Antibody recognition of a Streptomyces TIGR03067 domain

The site on this Streptomyces TIGR03067 domain-containing protein posed a problem of mixed chemistry. Its strands presented aliphatic side chains among charged ones, and nearby loops carried carboxylates. An antibody Fv had to cover the nonpolar patches without stranding polar groups stripped of water.

Target: MSAVGMLAGAAAVAALMSAPAASASPGDDKPVSLLGTWTGERQVISSANGFFEGPVSLQVTEQQDRTFKGLTRYVTSGGVRVEKTVVGAFTPHRSVMAGSNDEGVYTFELVHRDVLEYCYTEHGGDASVTSCGKLVRNHR

Starting Fv: VH: EVQLVESGGGLVQPGGSLRLSCAASGFTLSDYYMTWVRQAPGKGLEWVSVIFPSGTTYYADSVKGRFTISRHNSKNTLFLQMNSLRAEDTAVYYCARLSSKGRLYVWGQGTTVTVSS VL: DIQMTQSPSSLSASVGDRVTITCRASQSISTNLNWYQQKPGKAPKLLIFAANKLQTGAPSRFSGSGSGTDFTLTISSLQPEDFATYYCQQYNDMPILTFGQGTKLEIK

Folding the sequences together gives this model.
């Protein structure tokens, strides 16, 4: 079903990684820990379902140096709860991160120690979907 | 290439136990919702249980407390532990991959469980 | 919680006929409904998802319609390979999935 034809070529991944680095942590070569739960709202455009907004979370469960694994959770425009595995990695400059799941690709930007911004793009399945959001982590 | 193969079905007495296995190939099982669906002889389809990528589980009321869904990620295998079996549990049991949008489009061939004295 | 009722339970039809099968939900499920075909001794096969979208590889003679509580599967011109049992399935309150009881389509 999910034809990952965009993964067969590097072109789609390269296009999603063309953002300039802007918010690298000055003077720190070690990657910041992303572990924990990041929450916020997403804005979505879907070729099938139109424009909508909703809550979204990213739970980072594992991190090894520049690479991490986690779960995204959100609710569809039709009210259905969704949970998907995501994997990701820091770019060499540490201000921008890339990620993927079985249906699409992410870009992330660490804007502040506890603030992430992301965009996600999904294509080749039932619909073209793009969503972006701002995620905040609470350290308690 | 994507394939699910069930095993472990058989004849068991009421009150007995049985463990079903579902071997997955061509994909990482723990990245998807994985589910069990059963079909009693001559009857329709009935959802039994699901395990989420997070490991969270849910059960139909008819099996809650008696059945346990689980997985072994390194073996890429899904399980259904069935305890306190009853005659009405007699069915073909299918494992299936469930999409985040409610679709069941990768199914195994099924394994038959018969609960009879 | 959500009950799915299919109608009719069975029907007989001839090759070339237009066939309509209905499915009613006990409460609104928006468009969160799929249709499956099952042949004897085989696992079910997805035909229609999201009420009206044709699954890749499914024949174009199959179509779905409806939203809310009332849904229809239509086969525009019945072919010999279409004799099977058809199920609707809701996912509005996922992870709970509920199937209709099935409609057996037989050759006349």
């Amino acid at each position: 079903m999910s034809a990952v034809g965009m993964l067969a070529g590097a072109a789609a991944v390269a296009a999603l990684m063309s953002a300039p680095a802007a918010s690298a942590s000055p003077g720190d070569d070690k990657p910041v820990s992303l572990l924990g739960t990041w929450t916020g709202e997403r804005q979505v455009i879907s070729s099938a379902n139109g424009f909508f907004e909703g809550p979204v979370s990213l739970q980072v469960t594992e991190q090894q140096d520049r690479t991490f694994k986690g779960l995204t959770r959100y609710v569809t425009s039709g009210g259905v709860r969704v949970e998907k595995t995501v994997v990701g990695a820091f770019t060499p400059h540490r201000s921008v991160m890339a990620g993927s799941n079985d249906e699409g690709v992410y870009t992330f930007e660490l804007v502040h120690r506890d603030v992430l911004e992301y965009c996600y793009t999904e294509h080749g399945g039932d619909a073209s979907v793009t969503s972006c959001g701002k995620l905040v982590r609470n350290h308690r | 290439e994507v394939q699910l193969v069930e095993s472990g079905g058989g004849l068991v007495q009421p009150g007995g136990s049985l463990r079903l296995s579902c071997a997955a190939s061509g994909f990482t099982l723990s990245d998807y919702y994985m589910t069990w669906v059963r079909q009693a002889p001559g009857k329709g389809l009935e959802w039994v249980s699901v395990i989420f990528p997070s490991g969270t589980t849910y059960y139909a009321d008819s099996v809650k407390g008696r059945f346990t869904i689980s997985r072994h990620n390194s073996k890429n295998t899904l399980f259904l532990q069935m305890n306190s079996l009853r005659a009405e549990d007699t069915a073909v049991y299918y494992c299936a991959r469930l999409s985040s949008k409610g679709r069941l489009y990768v199914w195994g061939q099924g394994t038959t469980v018969t609960v009879s004295s | 919680d959500i009950q799915m009722t299919q109608s009719p339970s069975s029907l007989s039809a001839s090759v070339g006929d237009r066939v309509t099968i209905t499915c009613r939900a006990s409460q609104s499920i928006s468009t969160n409904l799929n249709w499956y075909q099952q042949k004897p001794g085989k696992a079910p096969k997805l035909l229609i998802f999201a009420a009206n979208k044709l699954q890749t590889g499914a024949p174009s003679r199959f179509s779905g319609s409806g939203s809310g509580t009332d849904f229809t599967l239509t086969i525009s011109s019945l072919q010999p390979e279409d004799f099977a049992t058809y199920y609707c399935q809701q996912y509005n309150d996922m992870p709970i999935l509920t199937f209709g009881q099935g409609t057996k389509l037989e050759i006349k």

All structures and shifts in binding were computed, and none was checked by experiment. Numbering runs sequentially along each chain. H: and L: mark the antibody's heavy and light chains, and unprefixed residues belong to the target. Each trial modified the incumbent, the best design so far, and was judged against it.

The first trial, H:D31T/H:Y33Q/H:R103G, was far inferior by the score. H:Asp31 had rested on Thr85, H:Tyr33 had hydrogen-bonded to the Glu83 backbone, and H:Arg103 had paired with Asp126. The variant had no reliable pose. Losing an aromatic ring and a complementary charge together was a plausible cause.

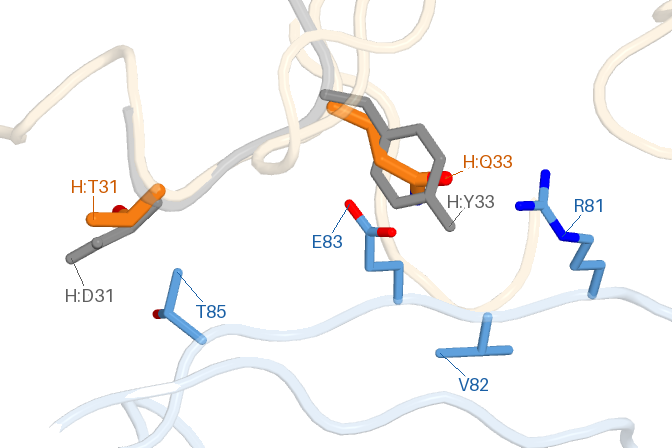
H:Y33Q and H:D31T near Val82, Glu83 and Thr85, with old side chains gray, new ones orange and target residues blue. Throughout, dashed lines are the polar contacts of just the one model drawn; the description keeps to bonds found in a majority of the models.

H:Y33F/H:S54N/L:F49P also scored far below the incumbent. It removed hydroxyls from H:Tyr33 and H:Ser54, both hydrogen-bonding partners of Glu83, and replaced the framework ring lying against Asp126. No dependable complex emerged to show which change mattered.

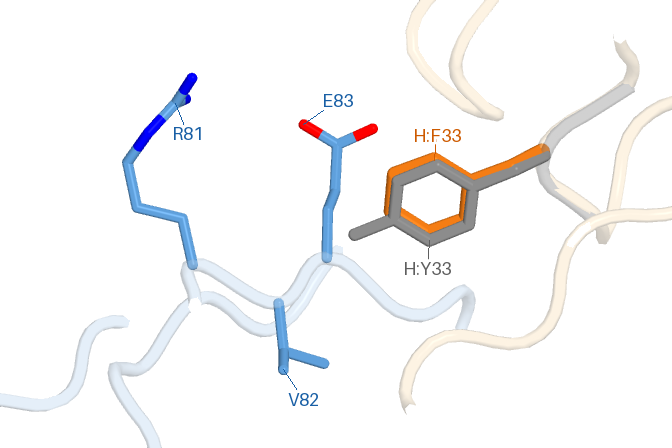
H:Y33F, laid onto the incumbent's pose, near Arg81, Val82 and Glu83.

The score placed H:S100L/H:K101G far behind. In CDR-H3, H:Ser100 had touched Val82 while H:Lys101 formed a salt bridge with Glu122. Glycine could not supply that charge, and leucine may have crowded the strand, although the placement was too uncertain to tell.

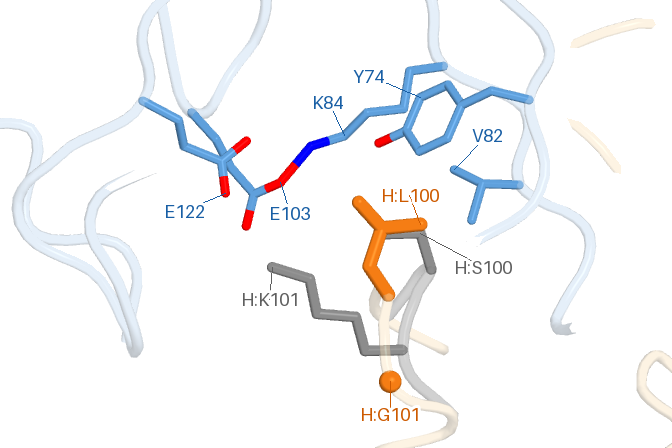
H:S100L/H:K101G, laid onto the incumbent's pose, near Val82, Glu103 and Glu122.

H:Y32L/H:S54D/L:F49L proved greatly inferior. Leucines replaced the rings that had met Asp102 and Asp126, and aspartate replaced the serine bonded to Glu83. Repulsion between carboxylates was a reasonable suspicion, but no trustworthy pose supported it.

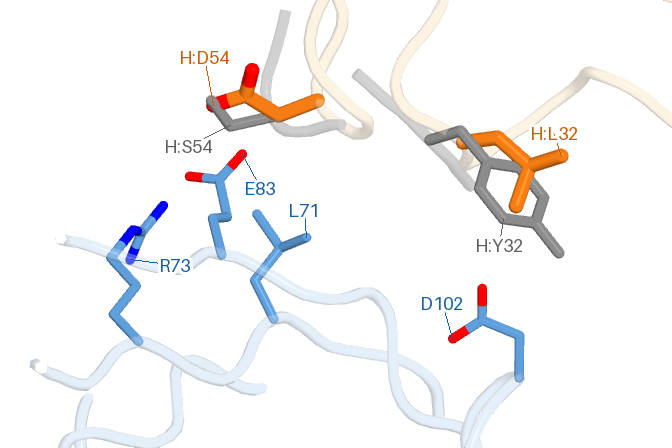
H:S54D and H:Y32L with Arg73, Glu83 and Asp102.

With H:D31T/H:P53V/H:S100T, the result was inferior by the score. H:Thr31 still lay on Thr85. H:Val53 packed against Leu71, which proline had only grazed, and its backbone hydrogen-bonded to Glu83. H:Thr100 reached Lys84 as well as Val82. These added contacts did not explain the decline; losing proline's restraint on CDR-H2 may have contributed.

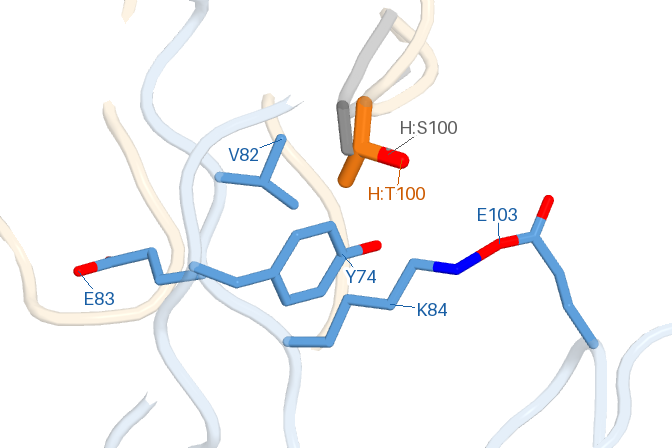
H:S100T near Val82, Lys84 and Glu103.

H:S100F/L:F49Y ranked as markedly inferior and yielded no credible pose. A bulky ring replaced the serine beside Val82, and the ring against Asp126 acquired a hydroxyl. Either addition might have exceeded the available space.

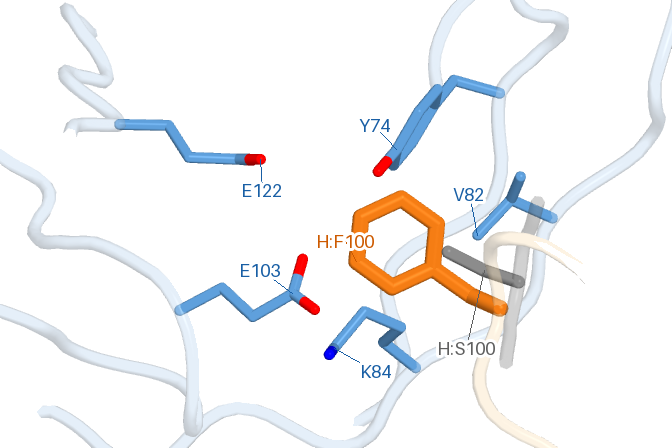
H:S100F near Tyr74, Val82 and Lys84.

For H:Y32R/H:P53F/H:Y105F, the score fell sharply. Arginine might have complemented Asp102, where H:Tyr32 had packed, but no convincing complex formed. Phenylalanine also put bulk where H:Pro53 had skimmed Leu71, Glu83 and Thr85. H:Tyr105 had made no persistent target contact.

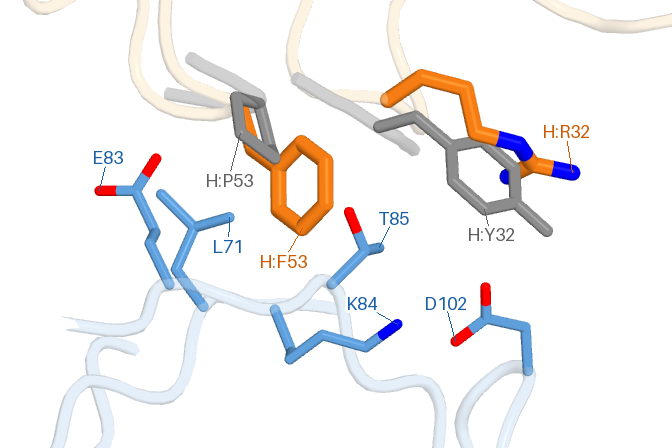
H:P53F and H:Y32R with Leu71, Glu83, Thr85 and Asp102.

H:S100T/L:N32P was superior by the score. Threonine, one methyl larger than serine, again spanned Val82 and Lys84. Meanwhile, proline gave up the hydrogen bond from L:Asn32 to the Gly78 backbone, and L:Tyr91 left Val80. Snugger packing by H:Thr100 seemed the likelier benefit, though it was never tested alone. Both mutations entered the incumbent.

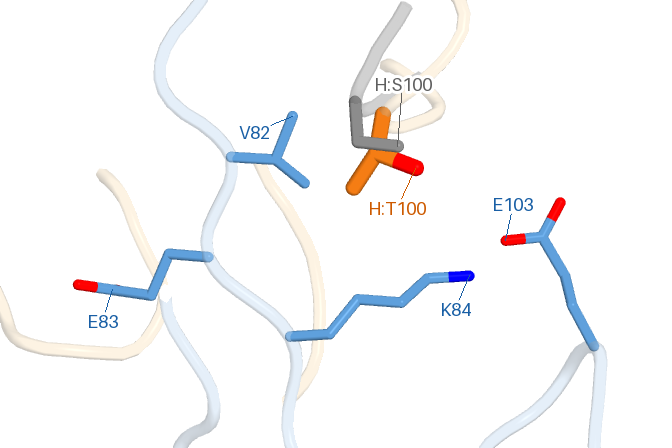
H:S100T beside Val82, Glu83 and Lys84.

The score favored H:F52L/L:F49R/L:K53L over the new incumbent. H:Leu52 preserved the packing on Glu83, and L:Leu53 that on Asp126. L:Arg49 lay against Asp126 as phenylalanine had, while adding a salt bridge. Elsewhere, H:Tyr32 gained a hydrogen bond to Asp102. Either polar contact could have helped, and all three mutations were carried forward.

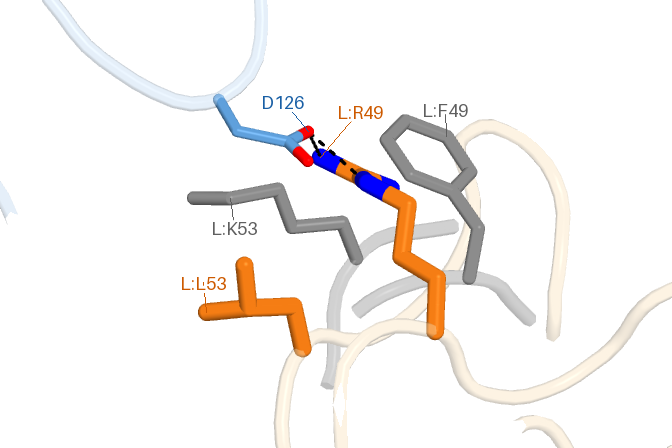
L:F49R and L:K53L around Asp126.

H:Y33M/H:K101R/L:R49Y came out far inferior, with no reliable pose. Methionine lacked the hydroxyl with which H:Tyr33 could engage the Glu83 backbone, and tyrosine could not keep the salt bridge to Asp126. H:Lys101 had by now bridged both Glu103 and Glu122; arginine conserved its charge, but perhaps not its fit.

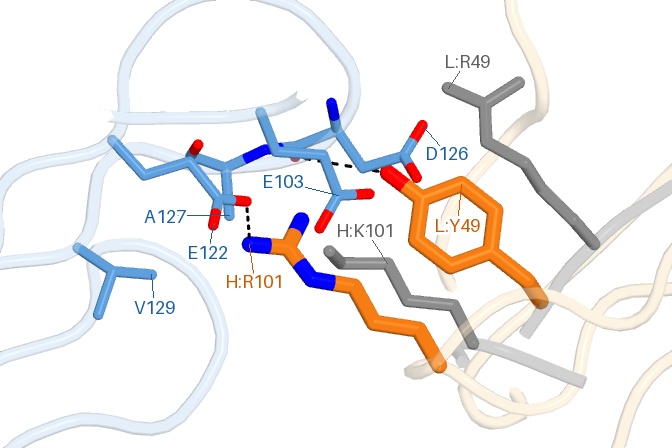
H:K101R and L:R49Y with Glu103, Glu122 and Asp126.

H:Y33L/H:P53A/H:T100L was heavily inferior by the score. It replaced the tyrosine bonded to Glu83, the lightly touching proline and the threonine against Val82 and Lys84. As with every earlier replacement of H:Tyr33, the complex could not be placed with confidence, suggesting a role for both ring and hydroxyl.

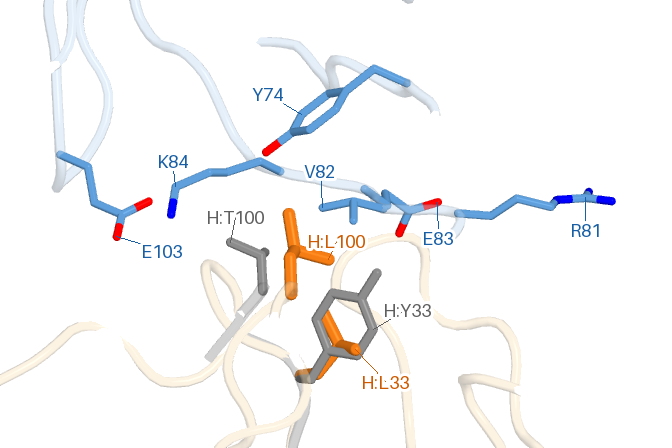
H:T100L and H:Y33L, laid onto the incumbent's pose, near Val82, Glu83 and Lys84.

A steep drop in the score followed H:T100W/L:R49K. Tryptophan kept Val82 and Lys84 and added packing and a hydrogen bond with Glu103, but H:Lys101 lost Glu103 and gained a salt bridge to Asp126. L:Lys49 retained the ion pair with Asp126 without arginine's packing, and L:Tyr91 returned to Val80. The indole may have displaced a more valuable charge interaction.

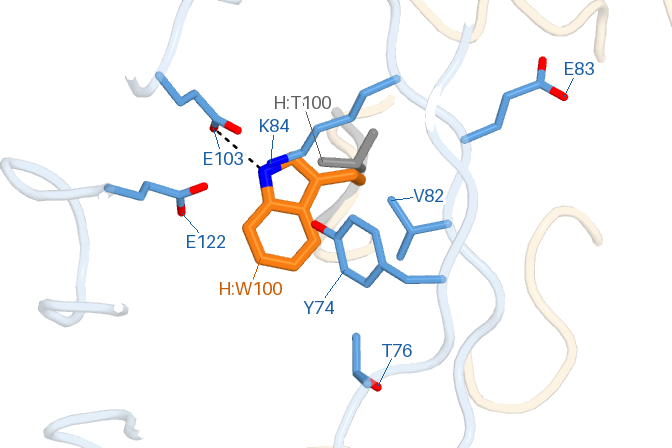
H:T100W among Val82, Lys84, Glu103 and Glu122.

H:S30G/H:P53L was judged far inferior. Glycine lost serine's faint contact with Thr85. H:Leu53 spread over Leu71, Glu83, Lys84 and Thr85 and made a backbone hydrogen bond to Glu83, yet L:Met94 lost Val80. Extra contact in CDR-H2 may have come at the expense of the fit elsewhere.

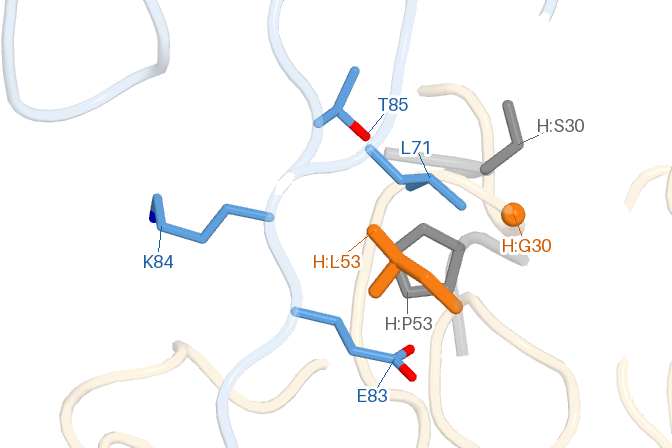
H:P53L and H:S30G with Leu71, Glu83, Lys84 and Thr85.

H:T56S/L:P32N/L:R49F emerged superior by the score and became the incumbent. Neither residue at H:56 held a steady target contact, and the other mutations were reversions. L:Asn32 recovered its bond to Gly78, L:Tyr91 regained Val80, and H:Asp31 gained a hydrogen bond to Thr85. L:Phe49 packed on Asp126 without a salt bridge, while L:Leu53 lost that contact. The recovered light-chain contacts plausibly outweighed those losses.

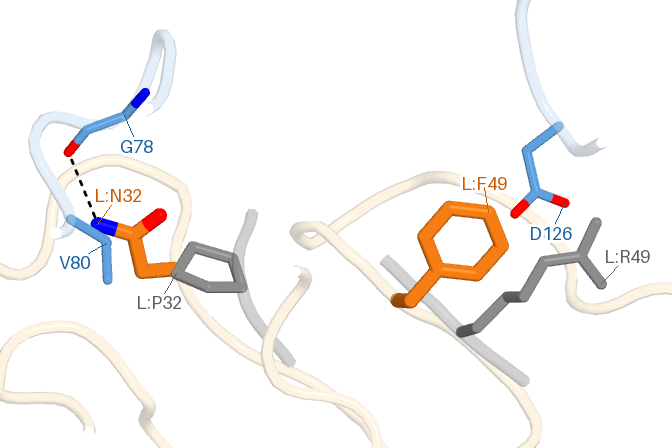
L:R49F and L:P32N with Gly78, Val80 and Asp126.

This design was the best overall, far superior to the start by the score, with a confidently predicted interface. Its net mutations were H:F52L/H:T56S/H:S100T/L:K53L.

Final Fv: VH: EVQLVESGGGLVQPGGSLRLSCAASGFTLSDYYMTWVRQAPGKGLEWVSVILPSGSTYYADSVKGRFTISRHNSKNTLFLQMNSLRAEDTAVYYCARLSTKGRLYVWGQGTTVTVSS VL: DIQMTQSPSSLSASVGDRVTITCRASQSISTNLNWYQQKPGKAPKLLIFAANLLQTGAPSRFSGSGSGTDFTLTISSLQPEDFATYYCQQYNDMPILTFGQGTKLEIK

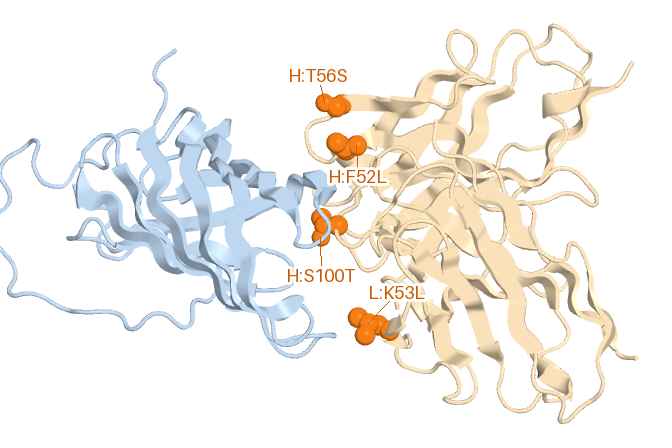
The final complex, with the target pale blue, the antibody pale orange and side chains differing from the start as orange spheres.

The predictions favored hydroxyl-bearing H:Tyr33 and H:Ser54 around Glu83, supported by packing from H:Leu52 and H:Pro53. They favored a small polar residue at H:100, where threonine finally touched Val82 and hydrogen-bonded to Tyr74. Cations suited the acidic patch, with H:Lys101 between Glu103 and Glu122 and H:Arg103 at Asp126, which also accepted packing from phenylalanine or arginine at L:49. H:Asp31 and H:Tyr32 supplied hydrogen bonds to Thr85 and Asp102, L:Asn32 bonded to the Gly78 backbone, and L:Tyr91 and L:Met94 offered nonpolar surface to Val80.

Although no mutation was tested singly, the predictions argued against bulk at H:100, replacement of H:Tyr33 or H:Pro53, and removal of the CDR-H3 charges. On this surface, they favored modest packing changes that left the polar network intact.